The target is large ribosomal subunit protein uL10 from the Terrabacteria group.

Target sequence: MPNAKNQEMLTKIKGDLDGVSAVWVVDYCGLTVKDIQALRTAIRESGASLKVYKNTLMHIALEESNLPTLDDMLAGPSAFVFAGDDVAAAAKAVKTFAKTNKNLEIKGGLMEGAQVSAAQVEAIASLPSREELLAQIAGAISGVARGLAVALNGVPSGLAQVTKAVADQKEAA

Starting nanobody, numbered sequentially like the target: QVQLVESGGGLVQVGGSLRLSCVVSGSVSPNNPMGWYRQAPGKRREMVADINSFGGTEYAGSVKGRFTISRDNAKKTSYLQMNNVKPEDTGVYYCRLRALLEYWGQGTQVTVSS

This is the structural model for those sequences.
């Protein structure tokens, strides 16, 4: 039976999902309060926000938003990085923090309507800045640069079909 | 709340030009991929043009060379310049923004007359 507090938290989670470009999922077990505040500051400086929510409530919010429910990574203590503008900068902030604090672990995330693995998040964290990628693309750079750009844009398979299906649902509503 | 509002639709003569605009409101990055889709009567909605996070563009074959997608990040606006329009370009044109969630406008009617 959902209580009023759970309903409020679901509303907050759905609000956090509105307008963001990606969600990164981390395990924060073992971080002190001071560690968490330092992480929160680093993530805020990257333009993202860090939130802690119950896994079961996140599952419900994702399901109700027609997103993957991330069941394989929503085990144990989870914190969520809601990344708006520069998703790679947010991933880099997490990866950099994890180098100095072994208790922080990347579990994976959500990007472009699809689940991404921890390895994919780490690859995104290693991308050049948006400005550097634009310069590499403008300079007619090799297939390596195209591969990195495709990794950002082509993470979910079947993207065109999903886009069309969502458009059909939206029109019916 | 992220919202998309299209404008600029209307009646245009065959061979003419029309510029559609899509203004994005709400807390959302202007760098998210955006696109234009259209739906003719009795047909499914189809992609017309896309612009990705890095400014790369893709077009449906039926509009390549005639339509141009662009964006003005400062105004949070996407544009579709439609040149040399044809009767088959008639339909409702929808703006799409793809963040983590997908957002659609309500559409703007384009009617190409002879």
């Amino acid at each position: 039976m959902p209580n009023a507090k759970n309903q409020e938290m679901l509303t907050k989670i759905k609000g956090d999902l509105d307008g963001v470009s990606a969600v990164w999922v981390v395990d924060y077990c073992g971080l002190t309060v001071k560690d968490i505040q330092a992480l929160r500051t680093a993530i805020r400086e990257s333009g993202a926000s860090l939130k802690v929510y119950k896994n079961t409530l996140m599952h419900i919010a994702l399901e109700e938003s027609n997103l993957p429910t991330l069941d394989d990574m929503l085990a144990g203590p989870s914190a969520f990085v809601f990344a708006g503008d520069d998703v790679a900068a947010a991933a880099k902030a997490v990866k950099t923090f994890a180098k100095t604090n072994k208790n922080l672990e990347i579990k994976g995330g959500l990007m472009e309507g699809a689940q991404v693995s921890a390895a994919q998040v780490e690859a995104i964290a290693s991308l050049p800045s948006r400005e550097e990628l634009l310069a590499q693309i403008a300079g007619a750079i090799s297939g390596v640069a195209r591969g990195l750009a495709v990794a950002l844009n082509g993470v979910p398979s079947g993207l065109a079909q999903v886009t069309k299906a969502v458009a059909d649902q939206k029109e019916a509503a | 709340q992220v919202q998309l509002v299209e404008s600029g639709g209307g009646l245009v003569q065959v061979g003419g030009s029309l510029r559609l605009s899509c203004v994005v409101s709400g807390s959302v990055s202007p760098n998210n991929p955006m696109g234009w889709y259209r739906q003719a009567p009795g047909k499914r909605r189809e992609m017309v043009a896309d612009i990705n996070s890095f400014g790369g563009t893709e077009y449906a074959g039926s509009v390549k060379g005639r339509f141009t997608i662009s964006r003005d990040n400062a105004k949070k606006t996407s544009y579709l310049q439609m040149n040399n329009v044809k009767p088959e370009d008639t339909g409702v044109y929808y703006c799409r923004l793809r963040a983590l969630l997908e957002y659609w406008g309500q559409g703007t009617q384009v009617t190409v007359s002879s």

All structures here are computed, so every effect on binding is a prediction rather than a measurement.

Trial 1 makes A99->V and L101->I in the binder's CDR3, which is predicted to weaken binding greatly. In the parent sequence, A99 grazes target G19, V20, S21 and E112, and L101 rests against target L67. Two β-branched side chains may fit this stretch poorly, but the variant has no reliable pose to confirm it.

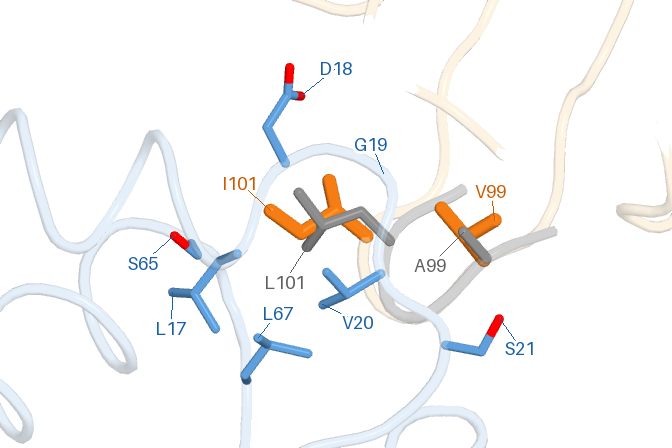
L101->I and A99->V near target V20, S21 and L67, with old side chains gray, new ones orange and target residues blue. Throughout, dashed lines are the polar contacts of just the one model drawn; the text counts only contacts that most of the models share.

Trial 2, S29->D with L100->Y, is expected to hurt badly. S29 in CDR1 hydrogen-bonds to target D85, while L100 in CDR3 sits among target V20, S21, L67, L110 and M111. The variant cannot be placed with confidence. Aspartate could repel D85, and tyrosine may be too bulky for this mostly hydrophobic pocket.

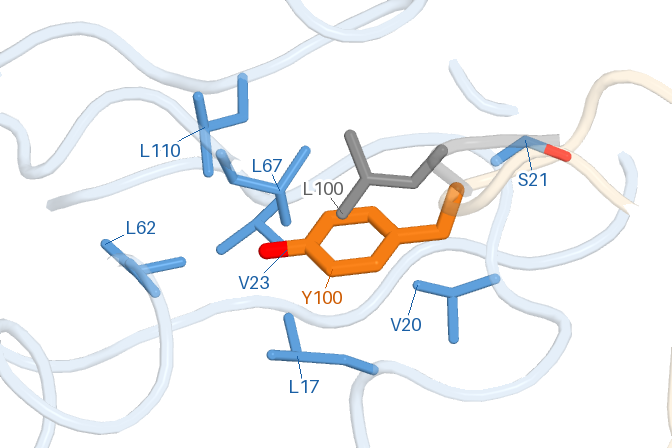
L100->Y laid onto the parent's pose, near target V20, L67 and L110.

In trial 3, V28->W and R98->V sharply weaken predicted binding. V28 lies against target G19 and R98 forms a salt bridge with target E112, whereas neither new residue keeps a steady contact. Gains elsewhere, from binder N31 to target D85 and binder F54 to target V166, apparently do not compensate.

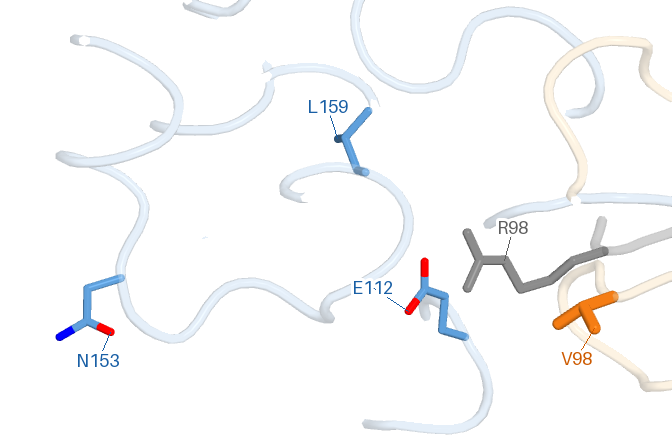
R98->V with target E112, N153 and L159.

Trial 4 combines F54->Y with L100->P, and much weaker binding is predicted. F54 in CDR2 contacts target R130, L133 and L134, and the backbone of L100 hydrogen-bonds to that of target V20. Proline lacks an amide hydrogen and constrains the loop, so it may disrupt this pairing, though no dependable pose emerges.

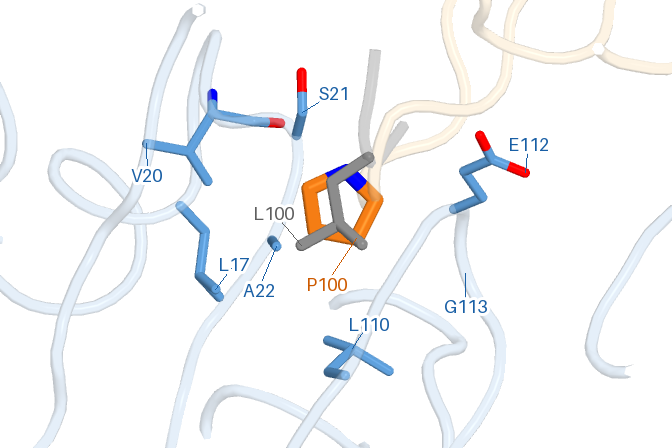
L100->P beside target V20, S21 and G113.

Trial 5 tries L100->K and Y103->N, which are expected to hurt severely. The variant's placement is uncertain, but lysine would bring a charge into the hydrophobic pocket. Asparagine is probably too short to keep the hydrogen bonds from binder Y103 to target D18 and the backbone of G19.

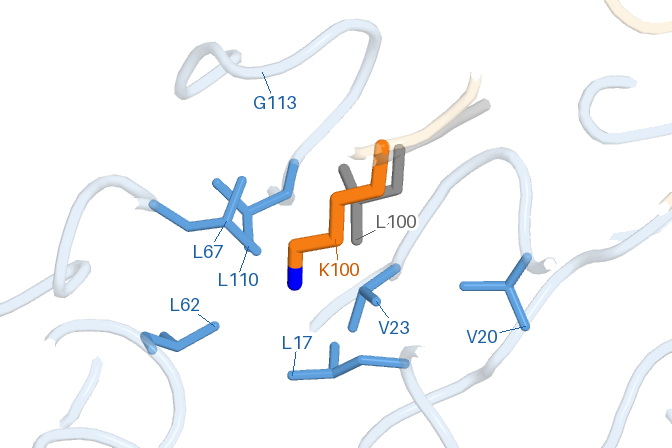
L100->K laid onto the parent's pose, near target V20, L67 and L110.

For trial 6, S29->Y with Y103->N, the prediction is far weaker binding. Both replacements alter residues that hydrogen-bond to target loops, at D85 and at D18 and G19 respectively. Tyrosine may crowd the space that serine occupies, but the new contacts cannot be determined.

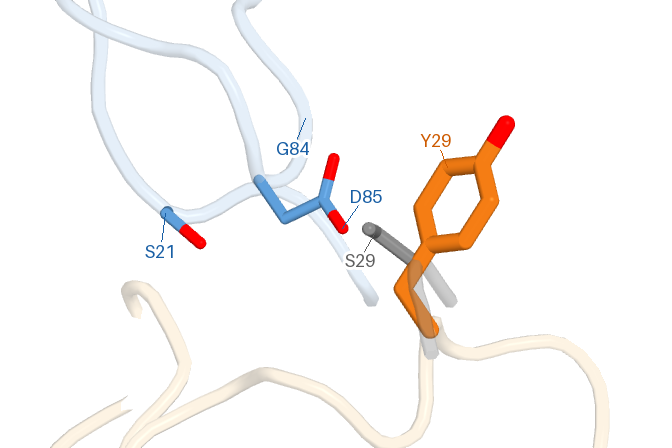
S29->Y beside target S21, G84 and D85.

Trial 7 makes S29->R and F54->D and is expected to hurt greatly. The new charges look complementary to target D85 and R130, yet no convincing complex forms in the model. Charge pairing may be a poor substitute for serine's compact hydrogen bond and phenylalanine's contact with target L133 and L134.

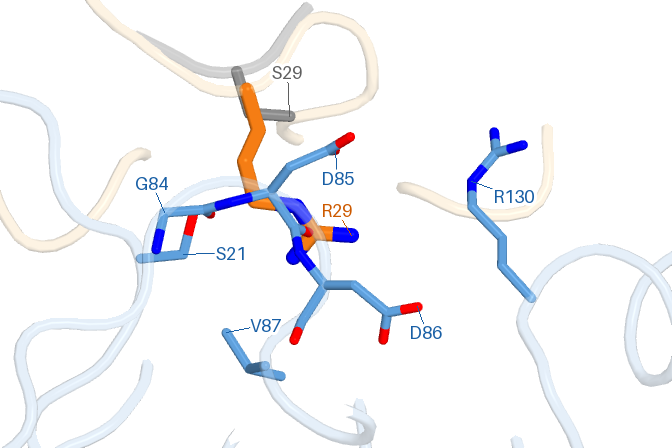
S29->R laid onto the parent's pose, near target D85, D86 and R130.

Trial 8, F54->N with L101->N, is predicted to weaken binding substantially. Both parent residues touch target leucines, L133 and L134 for the first and L67 for the second. Small polar amides would probably cover these poorly, although the variant's pose is unresolved.

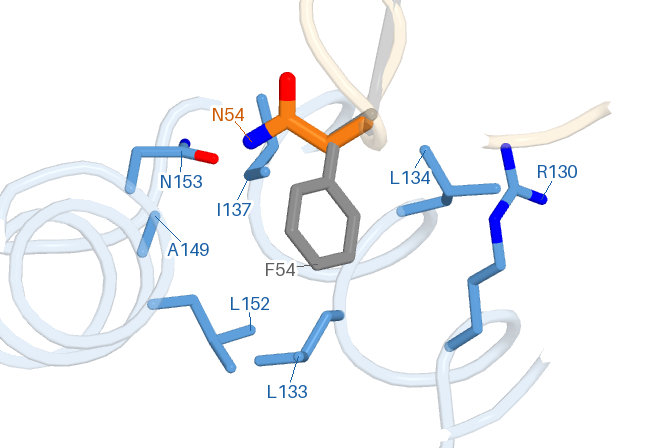
F54->N laid onto the parent's pose, near target R130, L133 and L134.

In trial 9, F54->M and R96->Q leave predicted binding about the same. The pose shifts, and M54 keeps the contact with target L134 but not those with R130 and L133. Binder position 96 has no steady contact before or after. A flexible hydrophobic residue thus seems tolerable at 54. The starting design remains the parent sequence.

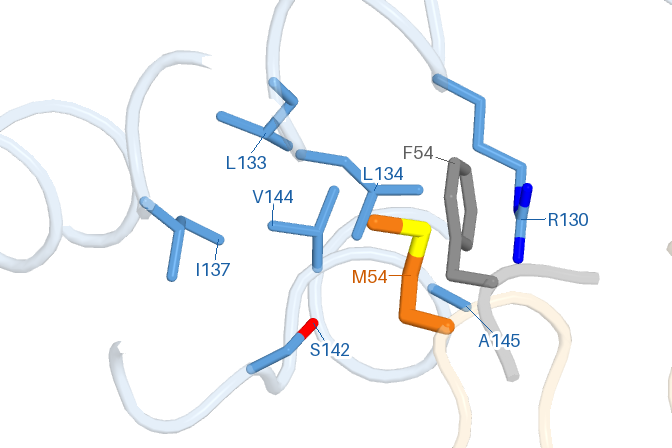
F54->M with target R130, L133 and L134.

Trial 10 pairs F54->L with Y103->D, and binding is expected to suffer heavily. Leucine keeps position 54 hydrophobic, while aspartate would put a negative charge where Y103 hydrogen-bonds to the acidic target D18. That makes D103 the likelier cause, but the pose is unreliable and the two effects are not separated.

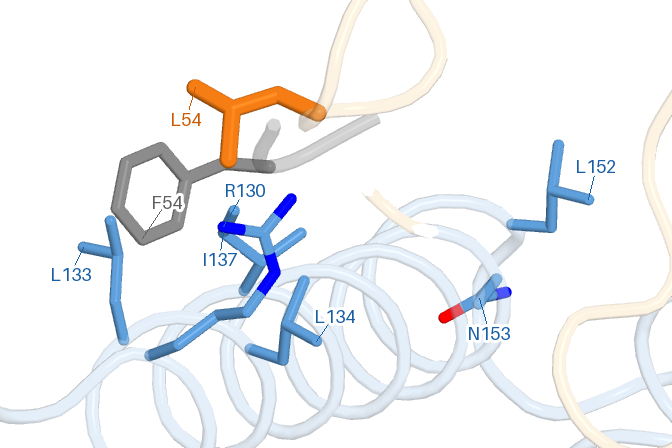
F54->L with target R130, L133 and L134.

Trial 11 makes F54->Y and L100->V, which together are predicted to strengthen binding. Y54 keeps target L133 and trades R130 and L134 for L159. V100 retains the backbone bond to target V20, adds one to G113, and nestles against V20, S21, A22 and L67. Binder R98 also gains packing against target E112. The smaller valine may let CDR3 settle closer, though neither replacement can be credited alone. Since trial 4 also had Y54, its predicted loss points to proline. Both replacements enter the parent sequence.

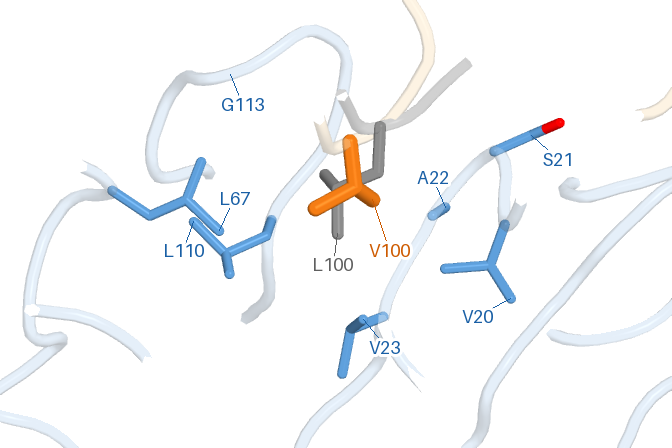
L100->V among target V20, A22, L67 and G113.

Trial 12, N32->S with Y103->F, is expected to hurt considerably. N32 hydrogen-bonds to target S21, which the shorter serine may not reach. Phenylalanine keeps the ring at 103 but lacks the hydroxyl for bonding to target D18 and G19. With no trustworthy pose, either loss could be responsible.

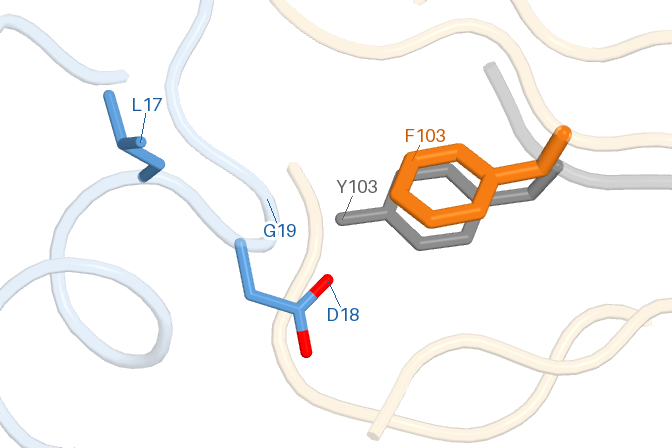
Y103->F beside target L17, D18 and G19.

In trial 13, S27->E and S53->D are predicted to make little difference. Position 27 only brushes target D18 and G19 in either form. D53 keeps the backbone hydrogen bond to target R130 and adds a salt bridge with it, and binder L101 picks up target L17. The contacts do not explain the lack of benefit, and neither replacement is kept.

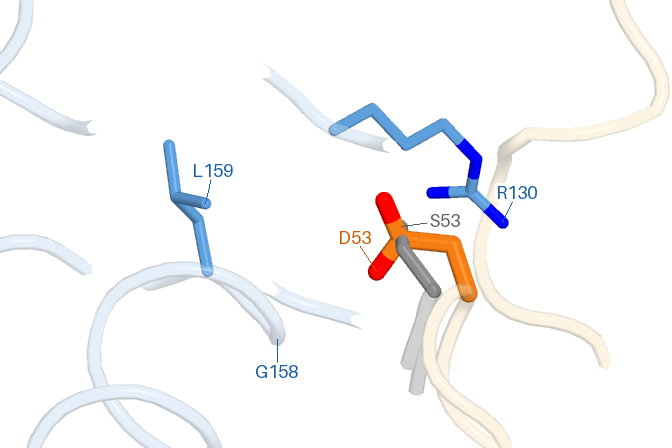
S53->D with target R130, G158 and L159.

Trial 14 introduces Y54->L and Y103->W, with a large predicted loss of binding. L54 touches target R130 and V162 instead of L133 and L159. W103 leans on target D18 without tyrosine's hydrogen bonds, and binder N31 loses its hold on target R130. A larger ring seems not to replace those polar contacts, though L54 may share the blame.

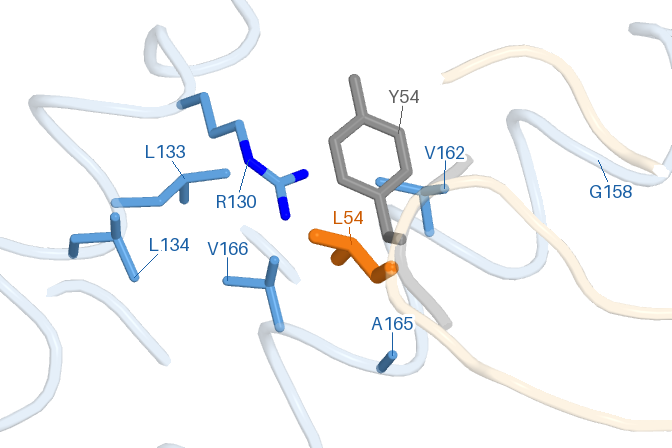
Y54->L with target R130, L133 and V162.

Trial 15, V28->N with Y103->S, is predicted to weaken binding markedly. Both parent residues engage the target loop around G19, V28 by packing and Y103 by hydrogen bonds. The variant finds no clear position, perhaps because this loop loses both supports at once.

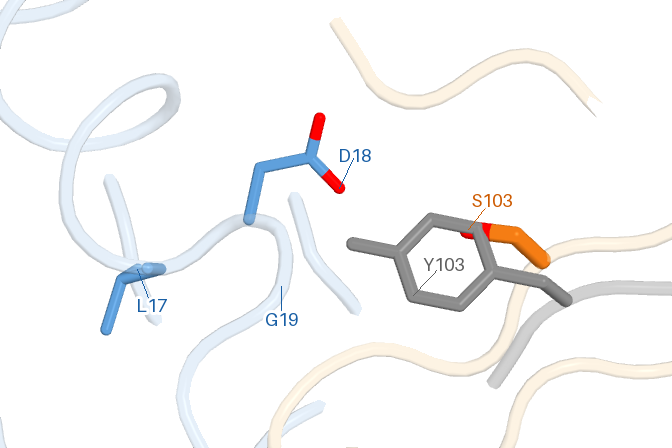
Y103->S beside target L17, D18 and G19.

Trial 16 makes S53->R and E58->D in CDR2 and is expected to help. R53 preserves the backbone bond to target R130, adds a hydrogen bond to the backbone of D85 and lies against V87. Position 58 has no steady contact either way, so arginine's reach is the likelier explanation, though it is not tested alone. Binder N32 and P33 gain packing with target S21 and E112 respectively, while V100 loses it with S21, and framework R71 comes near the like-charged target R130. Both replacements join the parent sequence.

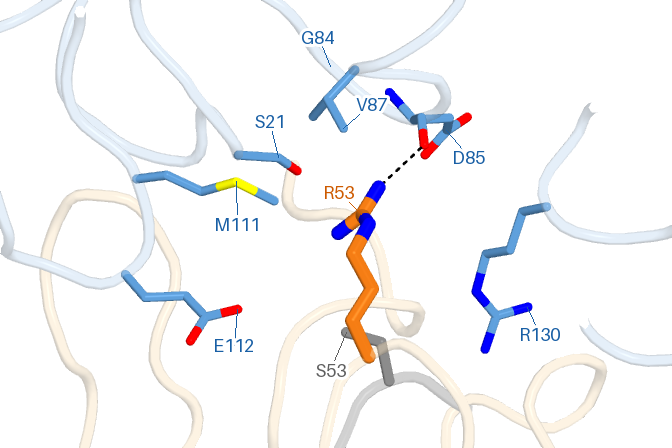
S53->R with target D85, V87 and R130.

In trial 17, G56->D and Y103->N are predicted to weaken binding greatly. G56 skims target Q161, whereas D56 has no steady contact, and N103 only grazes target D18, without tyrosine's hydrogen bonds. The pose shifts: binder S29 leaves target D85 for S21, and binder N31 stops packing against target R130. Losing the anchor at 103 may let the binder slide. The parent sequence is unchanged.

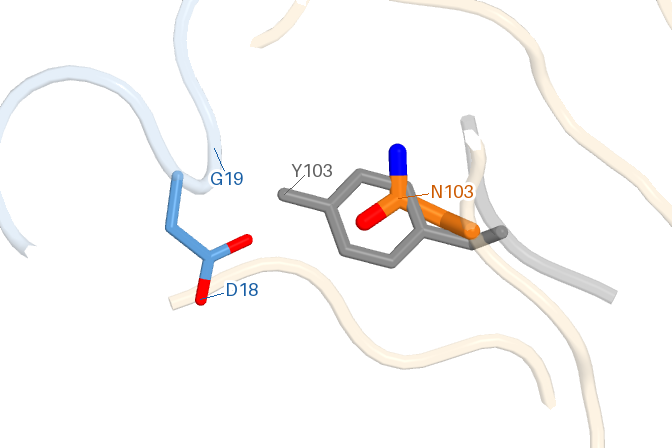
Y103->N beside target D18 and G19.

The best design comes from trial 16 and carries S53->R, F54->Y, E58->D and L100->V. It is predicted to bind far better than the starting design, with a confidently modeled interface.

Final sequence: QVQLVESGGGLVQVGGSLRLSCVVSGSVSPNNPMGWYRQAPGKRREMVADINRYGGTDYAGSVKGRFTISRDNAKKTSYLQMNNVKPEDTGVYYCRLRAVLEYWGQGTQVTVSS

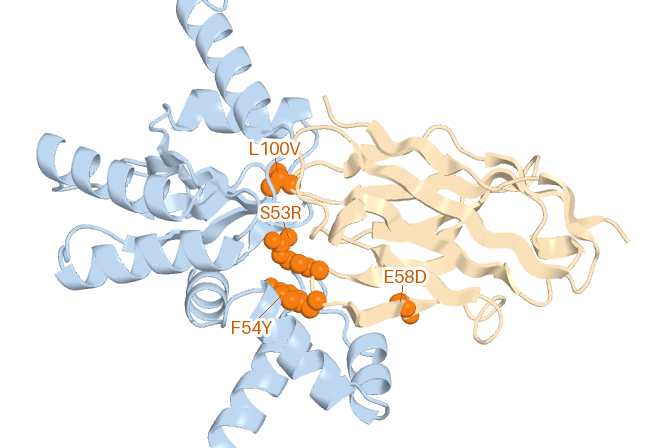
The final complex, with the target pale blue, the binder pale orange and side chains that differ from the start as orange spheres.

Against this target, the predictions favor a CDR3 whose backbone at A99 and V100 pairs with target V20, E112 and G113. They favor a compact hydrophobic residue at 100 for the pocket of target V20, A22, L67 and L110, leucine at 101 against L67, and tyrosine at 103 for hydrogen bonds to D18 and G19. In CDR2, they favor arginine at 53, reaching target D85 and V87, and an aromatic residue at 54 near target L133, with methionine apparently tolerated. The binder's V28, S29, N32 and R98 are best kept for their contacts with target G19, D85, S21 and E112 respectively.

Large predicted losses accompany every replacement tried at Y103, as well as proline, lysine or tyrosine at 100, small polar residues or leucine at 54, and charged or bulky residues at 29. Because all replacements come in pairs, these preferences for single positions remain inferences.